# Tuning a minibinder against very short patch repair endonuclease

The target was very short patch repair endonuclease.

Target sequence: MADVHDKATRSRNMAAIRATNTKSELIIRKGLHASGFRYRLHAKELPGKPDLVLAKYRAVVFINGCFWHGHDCHLFHWPATREEFWREKIGGNVARDERNLTELRNTGWRIALIWECALKGKARRSSGEVIDTLGRWLLTDDREIQIRGVQI

Starting binder: GNKYYLYDIIAPDSEDGEPIKTLEVYADEASARELAAAVAEDMPDFVVRLEYDPEGEFEEEGDDENLEEVLDNMPVLRRTFDRINREAQ

All structures and binding effects here are model predictions, and experiments might show otherwise.

## 1. D28E/N66S

In the starting design, the first baseline, binder loop residue Asp28 hydrogen-bonded to the backbone of target Asn13, while Asn66 in helix 2 only grazed the target. The predicted effect was neutral, and the baseline stayed. Glu28 kept the bond and also rested against target Arg12, while Ser66 remained peripheral, so the essential chemistry was probably unchanged.

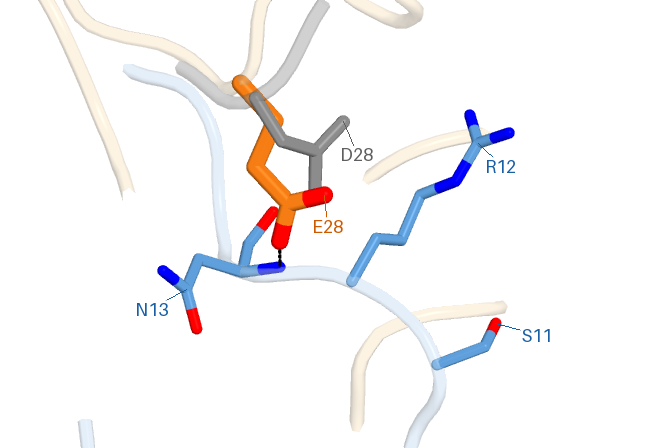
D28E beside target Ser11, Arg12 and Asn13, with the old side chain gray, the new one orange and target residues blue. Each close-up shows one of several predicted models, with close polar atoms joined by dashes; a bond that most other predictions lack is treated as absent in the text.

## 2. N2I

Binder loop residue Asn2 hydrogen-bonded to target Asn13 and the backbone of Met14. Isoleucine had a negative predicted effect and was dropped. The binder could no longer be placed reliably, perhaps because a hydrocarbon side chain cannot replace an amide's hydrogen bonds.

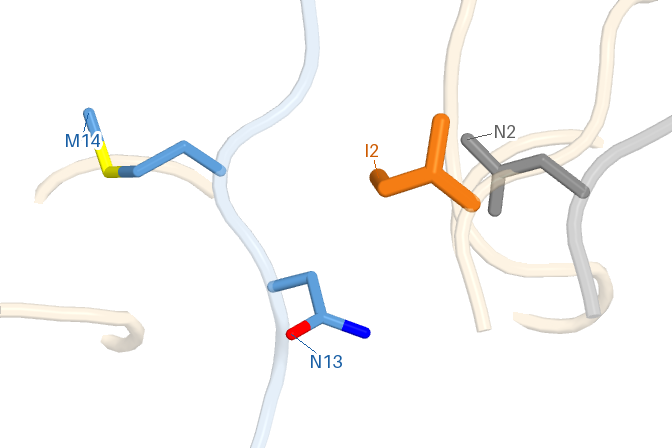
N2I with target Asn13 and Met14.

## 3. F58W/G62D

In a binder loop, Phe58 lay against target Ala16 and Arg18, and Gly62 had no lasting contact. The pair was neutral in prediction and was not kept. Trp58 additionally reached target Ile17, while Asp62 merely brushed target Lys44. The larger ring brought no evident advantage in this pairing.

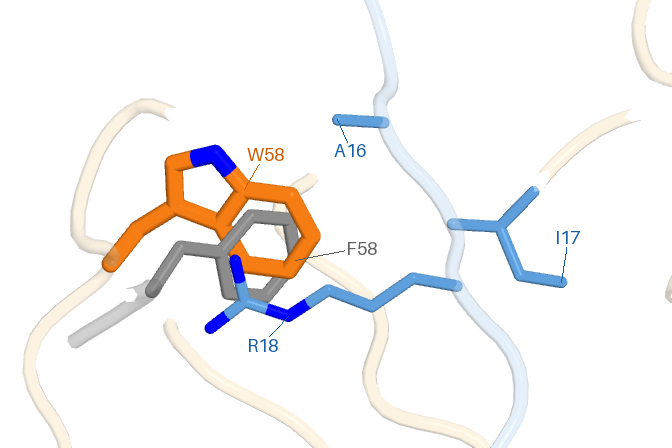
F58W with target Ala16, Ile17 and Arg18, the old binder overlaid on the new pose.

## 4. G1D/V25D

The binder's Gly1 skimmed target Asn13, and its Val25, in strand 2, sat against target Ile17. The predicted effect was negative, so both changes were discarded. No dependable pose emerged. A charge beside hydrophobic Ile17 is the likelier cause, though neither change was tested alone.

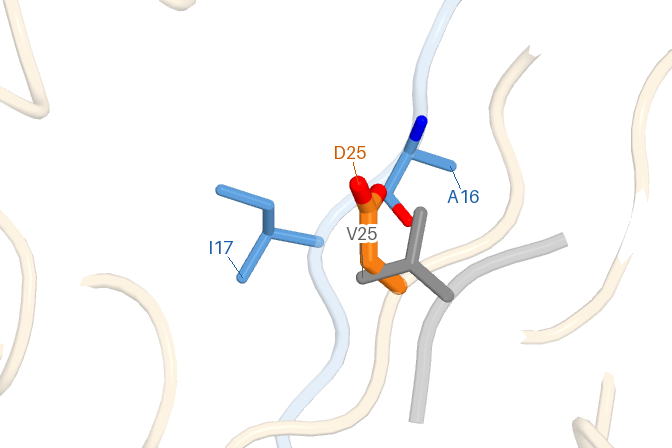
V25D with target Ala16 and Ile17.

## 5. A27Y

Ala27, in binder strand 2, touched target Ala15. With tyrosine the prediction was negative, and alanine stayed. The complex became uncertain, possibly because a bulky ring did not fit where a methyl group had.

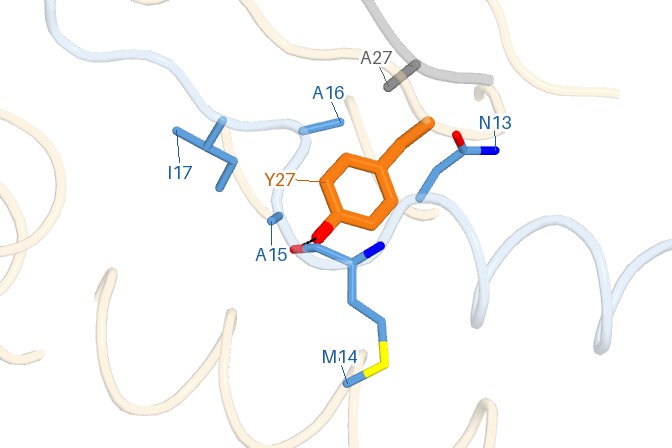
A27Y along target Asn13 to Ile17.

## 6. L67Q/N73A

In binder helix 2, Leu67 contacted target Ile17 and Asn73 contacted target Trp68. The predicted effect was positive, and this variant became the baseline. In a shifted pose, Gln67 hydrogen-bonded to the backbone of target Ala19, and Ala73 nestled among target Trp68, Phe85 and Trp86. The new bond, the fit of a small nonpolar group among rings, or both could explain the gain.

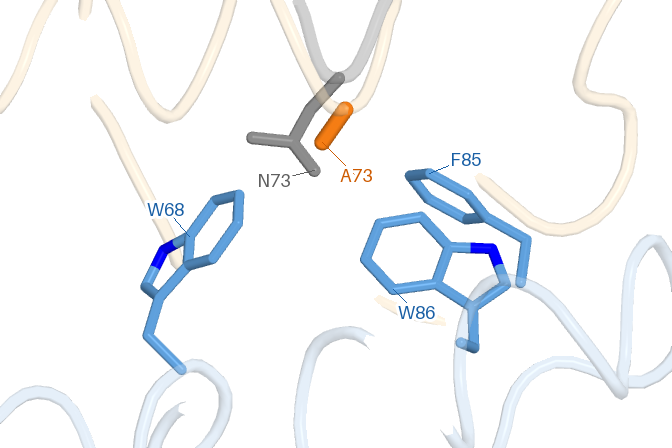
N73A with target Trp68, Phe85 and Trp86, the old binder overlaid on the new pose.

## 7. E24W

Glu24, in binder strand 2, paired backbone to backbone with target Arg18. Tryptophan's predicted effect was strongly negative, and it was rejected. No trustworthy pose remained. Although the pairing uses no side-chain atoms, a large indole may have kept the strands apart.

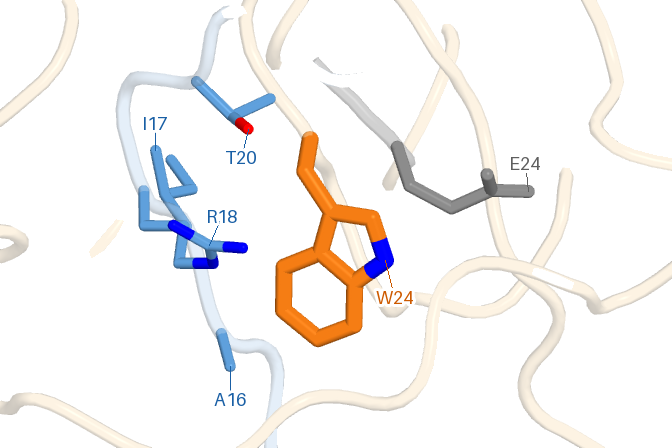
E24W with target Ala16, Ile17, Arg18 and Thr20.

## 8. K21M

Lys21, also in binder strand 2, leaned on target Trp68. The change had a large positive predicted effect and joined the baseline. Met21 touched both Phe67 and Trp68 of the target, and binder Glu69 gained a salt bridge to target Arg96. A flexible, uncharged chain probably suits this aromatic patch because it can be buried without stripping water from a charge.

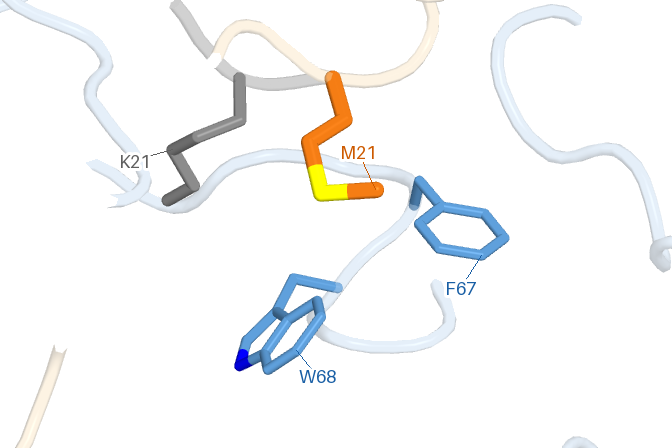
K21M with target Phe67 and Trp68.

## 9. L71F

Leu71, in binder helix 2, scarcely reached target Ile17. The prediction for phenylalanine was strongly negative, so leucine remained. Phe71 did press against Ile17, but binder Phe58 lost its hold on target Ile17 and Arg18. The added bulk may have displaced more useful packing.

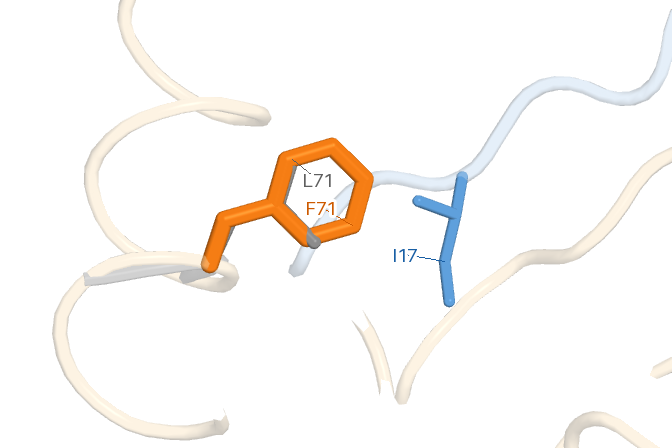
L71F with target Ile17.

## 10. M43E

Binder loop residue Met43 rested on target Trp86. Glutamate produced a large negative predicted effect and was set aside. It formed a salt bridge with target Arg82, but the pose moved and binder Met21 left target Phe67. The charge pair apparently could not repay the lost hydrophobic packing.

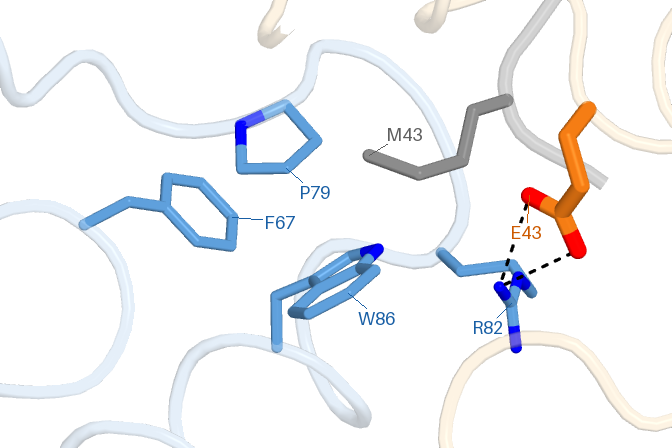
M43E with target Phe67, Pro79, Arg82 and Trp86.

## 11. T22L/N85Y

Thr22, in binder strand 2, lay against target Thr20, their backbones hydrogen-bonded. Asn85, in binder helix 3, touched target Met14 and Ala15 and bonded to the latter's backbone. The predicted effect was strongly negative, leaving the baseline unchanged. Both new residues made only glancing contacts, so the loss could reflect either site or both.

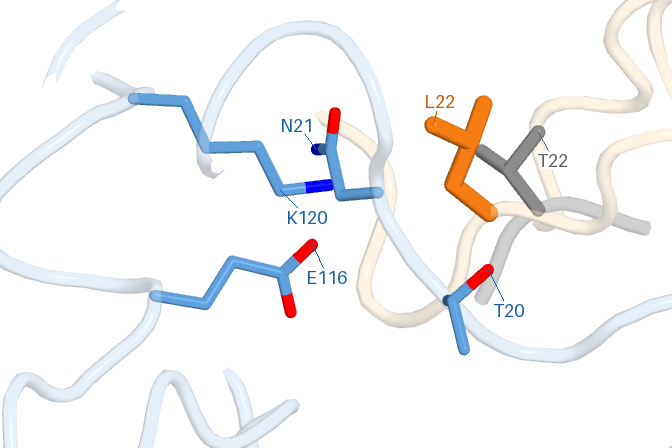
T22L with target Thr20, Asn21, Glu116 and Lys120.

## 12. F46Y

Binder loop residue Phe46 sat against target His77 and Pro79. Tyrosine was predicted to be neutral and was not adopted. It retained only the Pro79 contact, while gains and losses elsewhere may have offset each other.

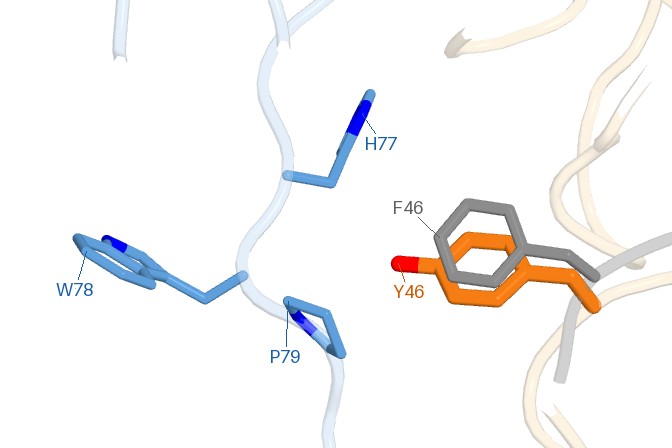
F46Y with target His77, Trp78 and Pro79.

## 13. D13P/A73F

Binder loop residue Asp13 grazed target His77. Binder Ala73 met target Trp68, Phe85 and Trp86, and its backbone bonded to target Arg82. Together the changes were strongly negative in prediction, and neither was kept. Pro13 made no stable contact. Phe73 also reached target Lys89, but the Arg82 bond disappeared and the pose shifted. Crowding by the ring is plausible, although proline may have distorted its loop.

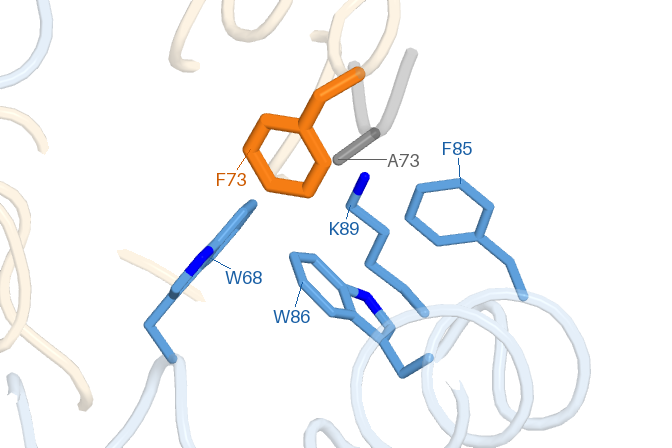
A73F with target Trp68, Phe85, Trp86 and Lys89.

## 14. Y26H/F46L

Tyr26, in binder strand 2, paired its backbone with target Ala16 and hydrogen-bonded to the backbone of target Arg12. Binder Phe46 touched target His77 and Pro79. The predicted effect was negative, and the baseline held. His26 kept only the backbone pairing, and Leu46 had no lasting contact. Either shorter side chain may have fallen out of reach of a useful partner.

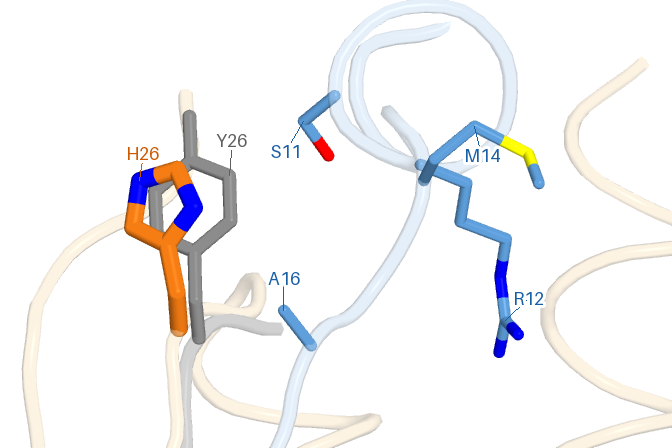
Y26H with target Ser11, Arg12, Met14 and Ala16.

## 15. F46M

Binder Phe46, still against target His77 and Pro79, was next changed to methionine. The prediction was neutral, so phenylalanine stayed. Met46 held on to Pro79, which binder Met43 now touched too. An aromatic ring therefore seemed dispensable here.

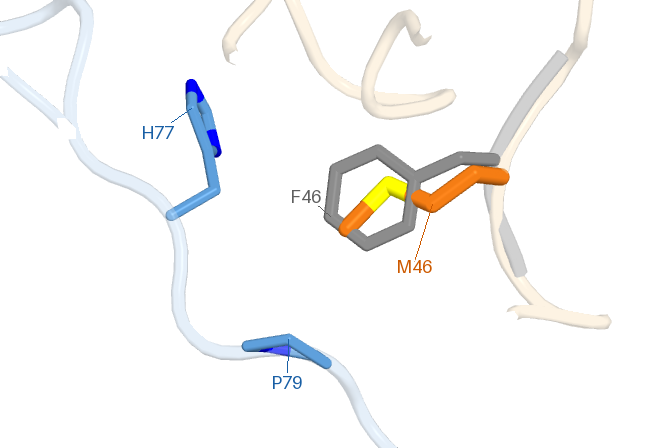
F46M with target His77 and Pro79.

## 16. Y7I

Tyr7, in binder strand 1, had no consistent contact with the target. Isoleucine had a positive predicted effect and entered the baseline. Ile7 only brushed target Ile17, which hardly explains the gain. Elsewhere, binder Ile20 reached target Leu75 and binder Glu24 bonded to target Thr22, while the binder's own Thr22 let go of target Thr20. Repacking within the binder may have adjusted strand 2.

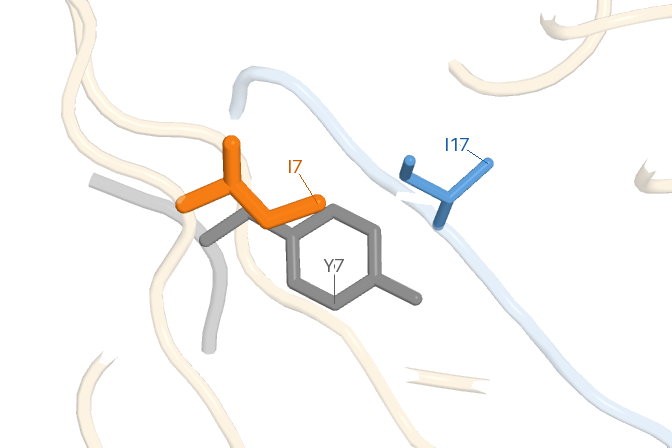
Y7I with target Ile17.

## 17. I84L

Ile84, in binder helix 3, lightly touched target Ala15. For leucine the predicted effect was negative, and the change was dropped. Leu84 had no persistent target contact, but so small a difference does not explain the result.

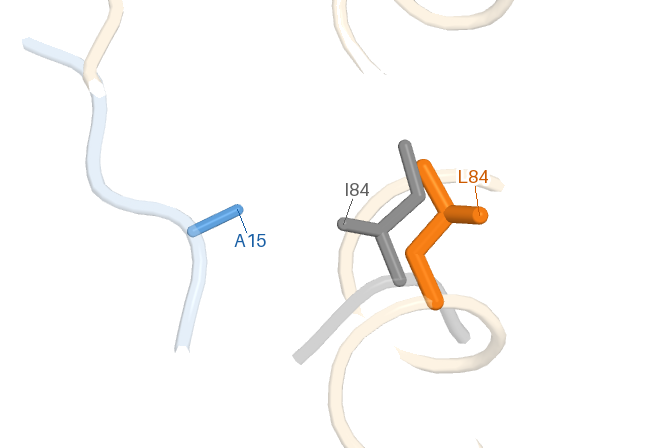
I84L with target Ala15.

## The final design

The best design came from trial 16 and carried Y7I/K21M/L67Q/N73A. Relative to the start, the combined predicted effect was strongly positive, and the interface was modelled with confidence.

Final sequence: GNKYYLIDIIAPDSEDGEPIMTLEVYADEASARELAAAVAEDMPDFVVRLEYDPEGEFEEEGDDENQEEVLDAMPVLRRTFDRINREAQ

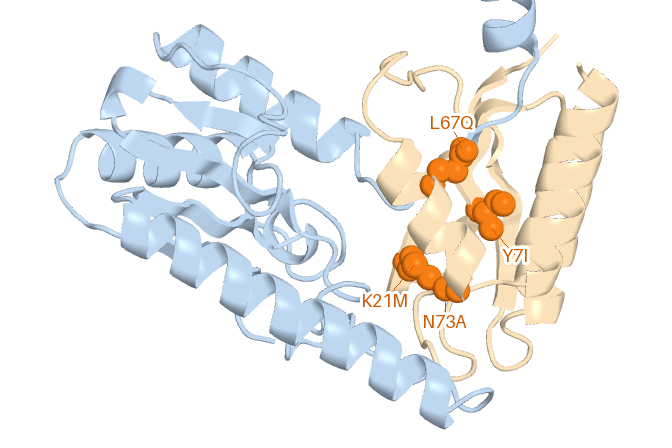
The final complex, with the target pale blue, the binder pale orange and side chains that differ from the start as orange spheres.

## What this target wants

The predictions favored a binder whose strand 2 paired with the target's strand, with Glu24 and Tyr26 bonding through their backbones to target Arg18 and Ala16. Nonpolar binder residues Leu23, Val25, Leu77 and Phe81 gathered around target Ile17. Nearby, the amides of binder Asn2, Gln67 and Asn85 hydrogen-bonded to the target's backbone.

Against the target's aromatic patch of Phe67, Trp68, Phe85 and Trp86, the favored binder offered flexible, nonpolar methionines at 21 and 43 and a small alanine at 73. Binder position 46 accepted phenylalanine, tyrosine or methionine, all of which reached target Pro79. At binder position 7, isoleucine was preferred to tyrosine.

The predictions argued against bulky rings at binder positions 24, 27 and 71, an acid at 43, isoleucine at 2 and leucine at 84. Paired changes cast less certain doubt on a charge at 25, a ring at 73 and replacing the hydrogen-bonding residues at 22, 26 and 85. Overall, they favored side chains that fitted without disturbing the strand pairing or the existing hydrophobic packing.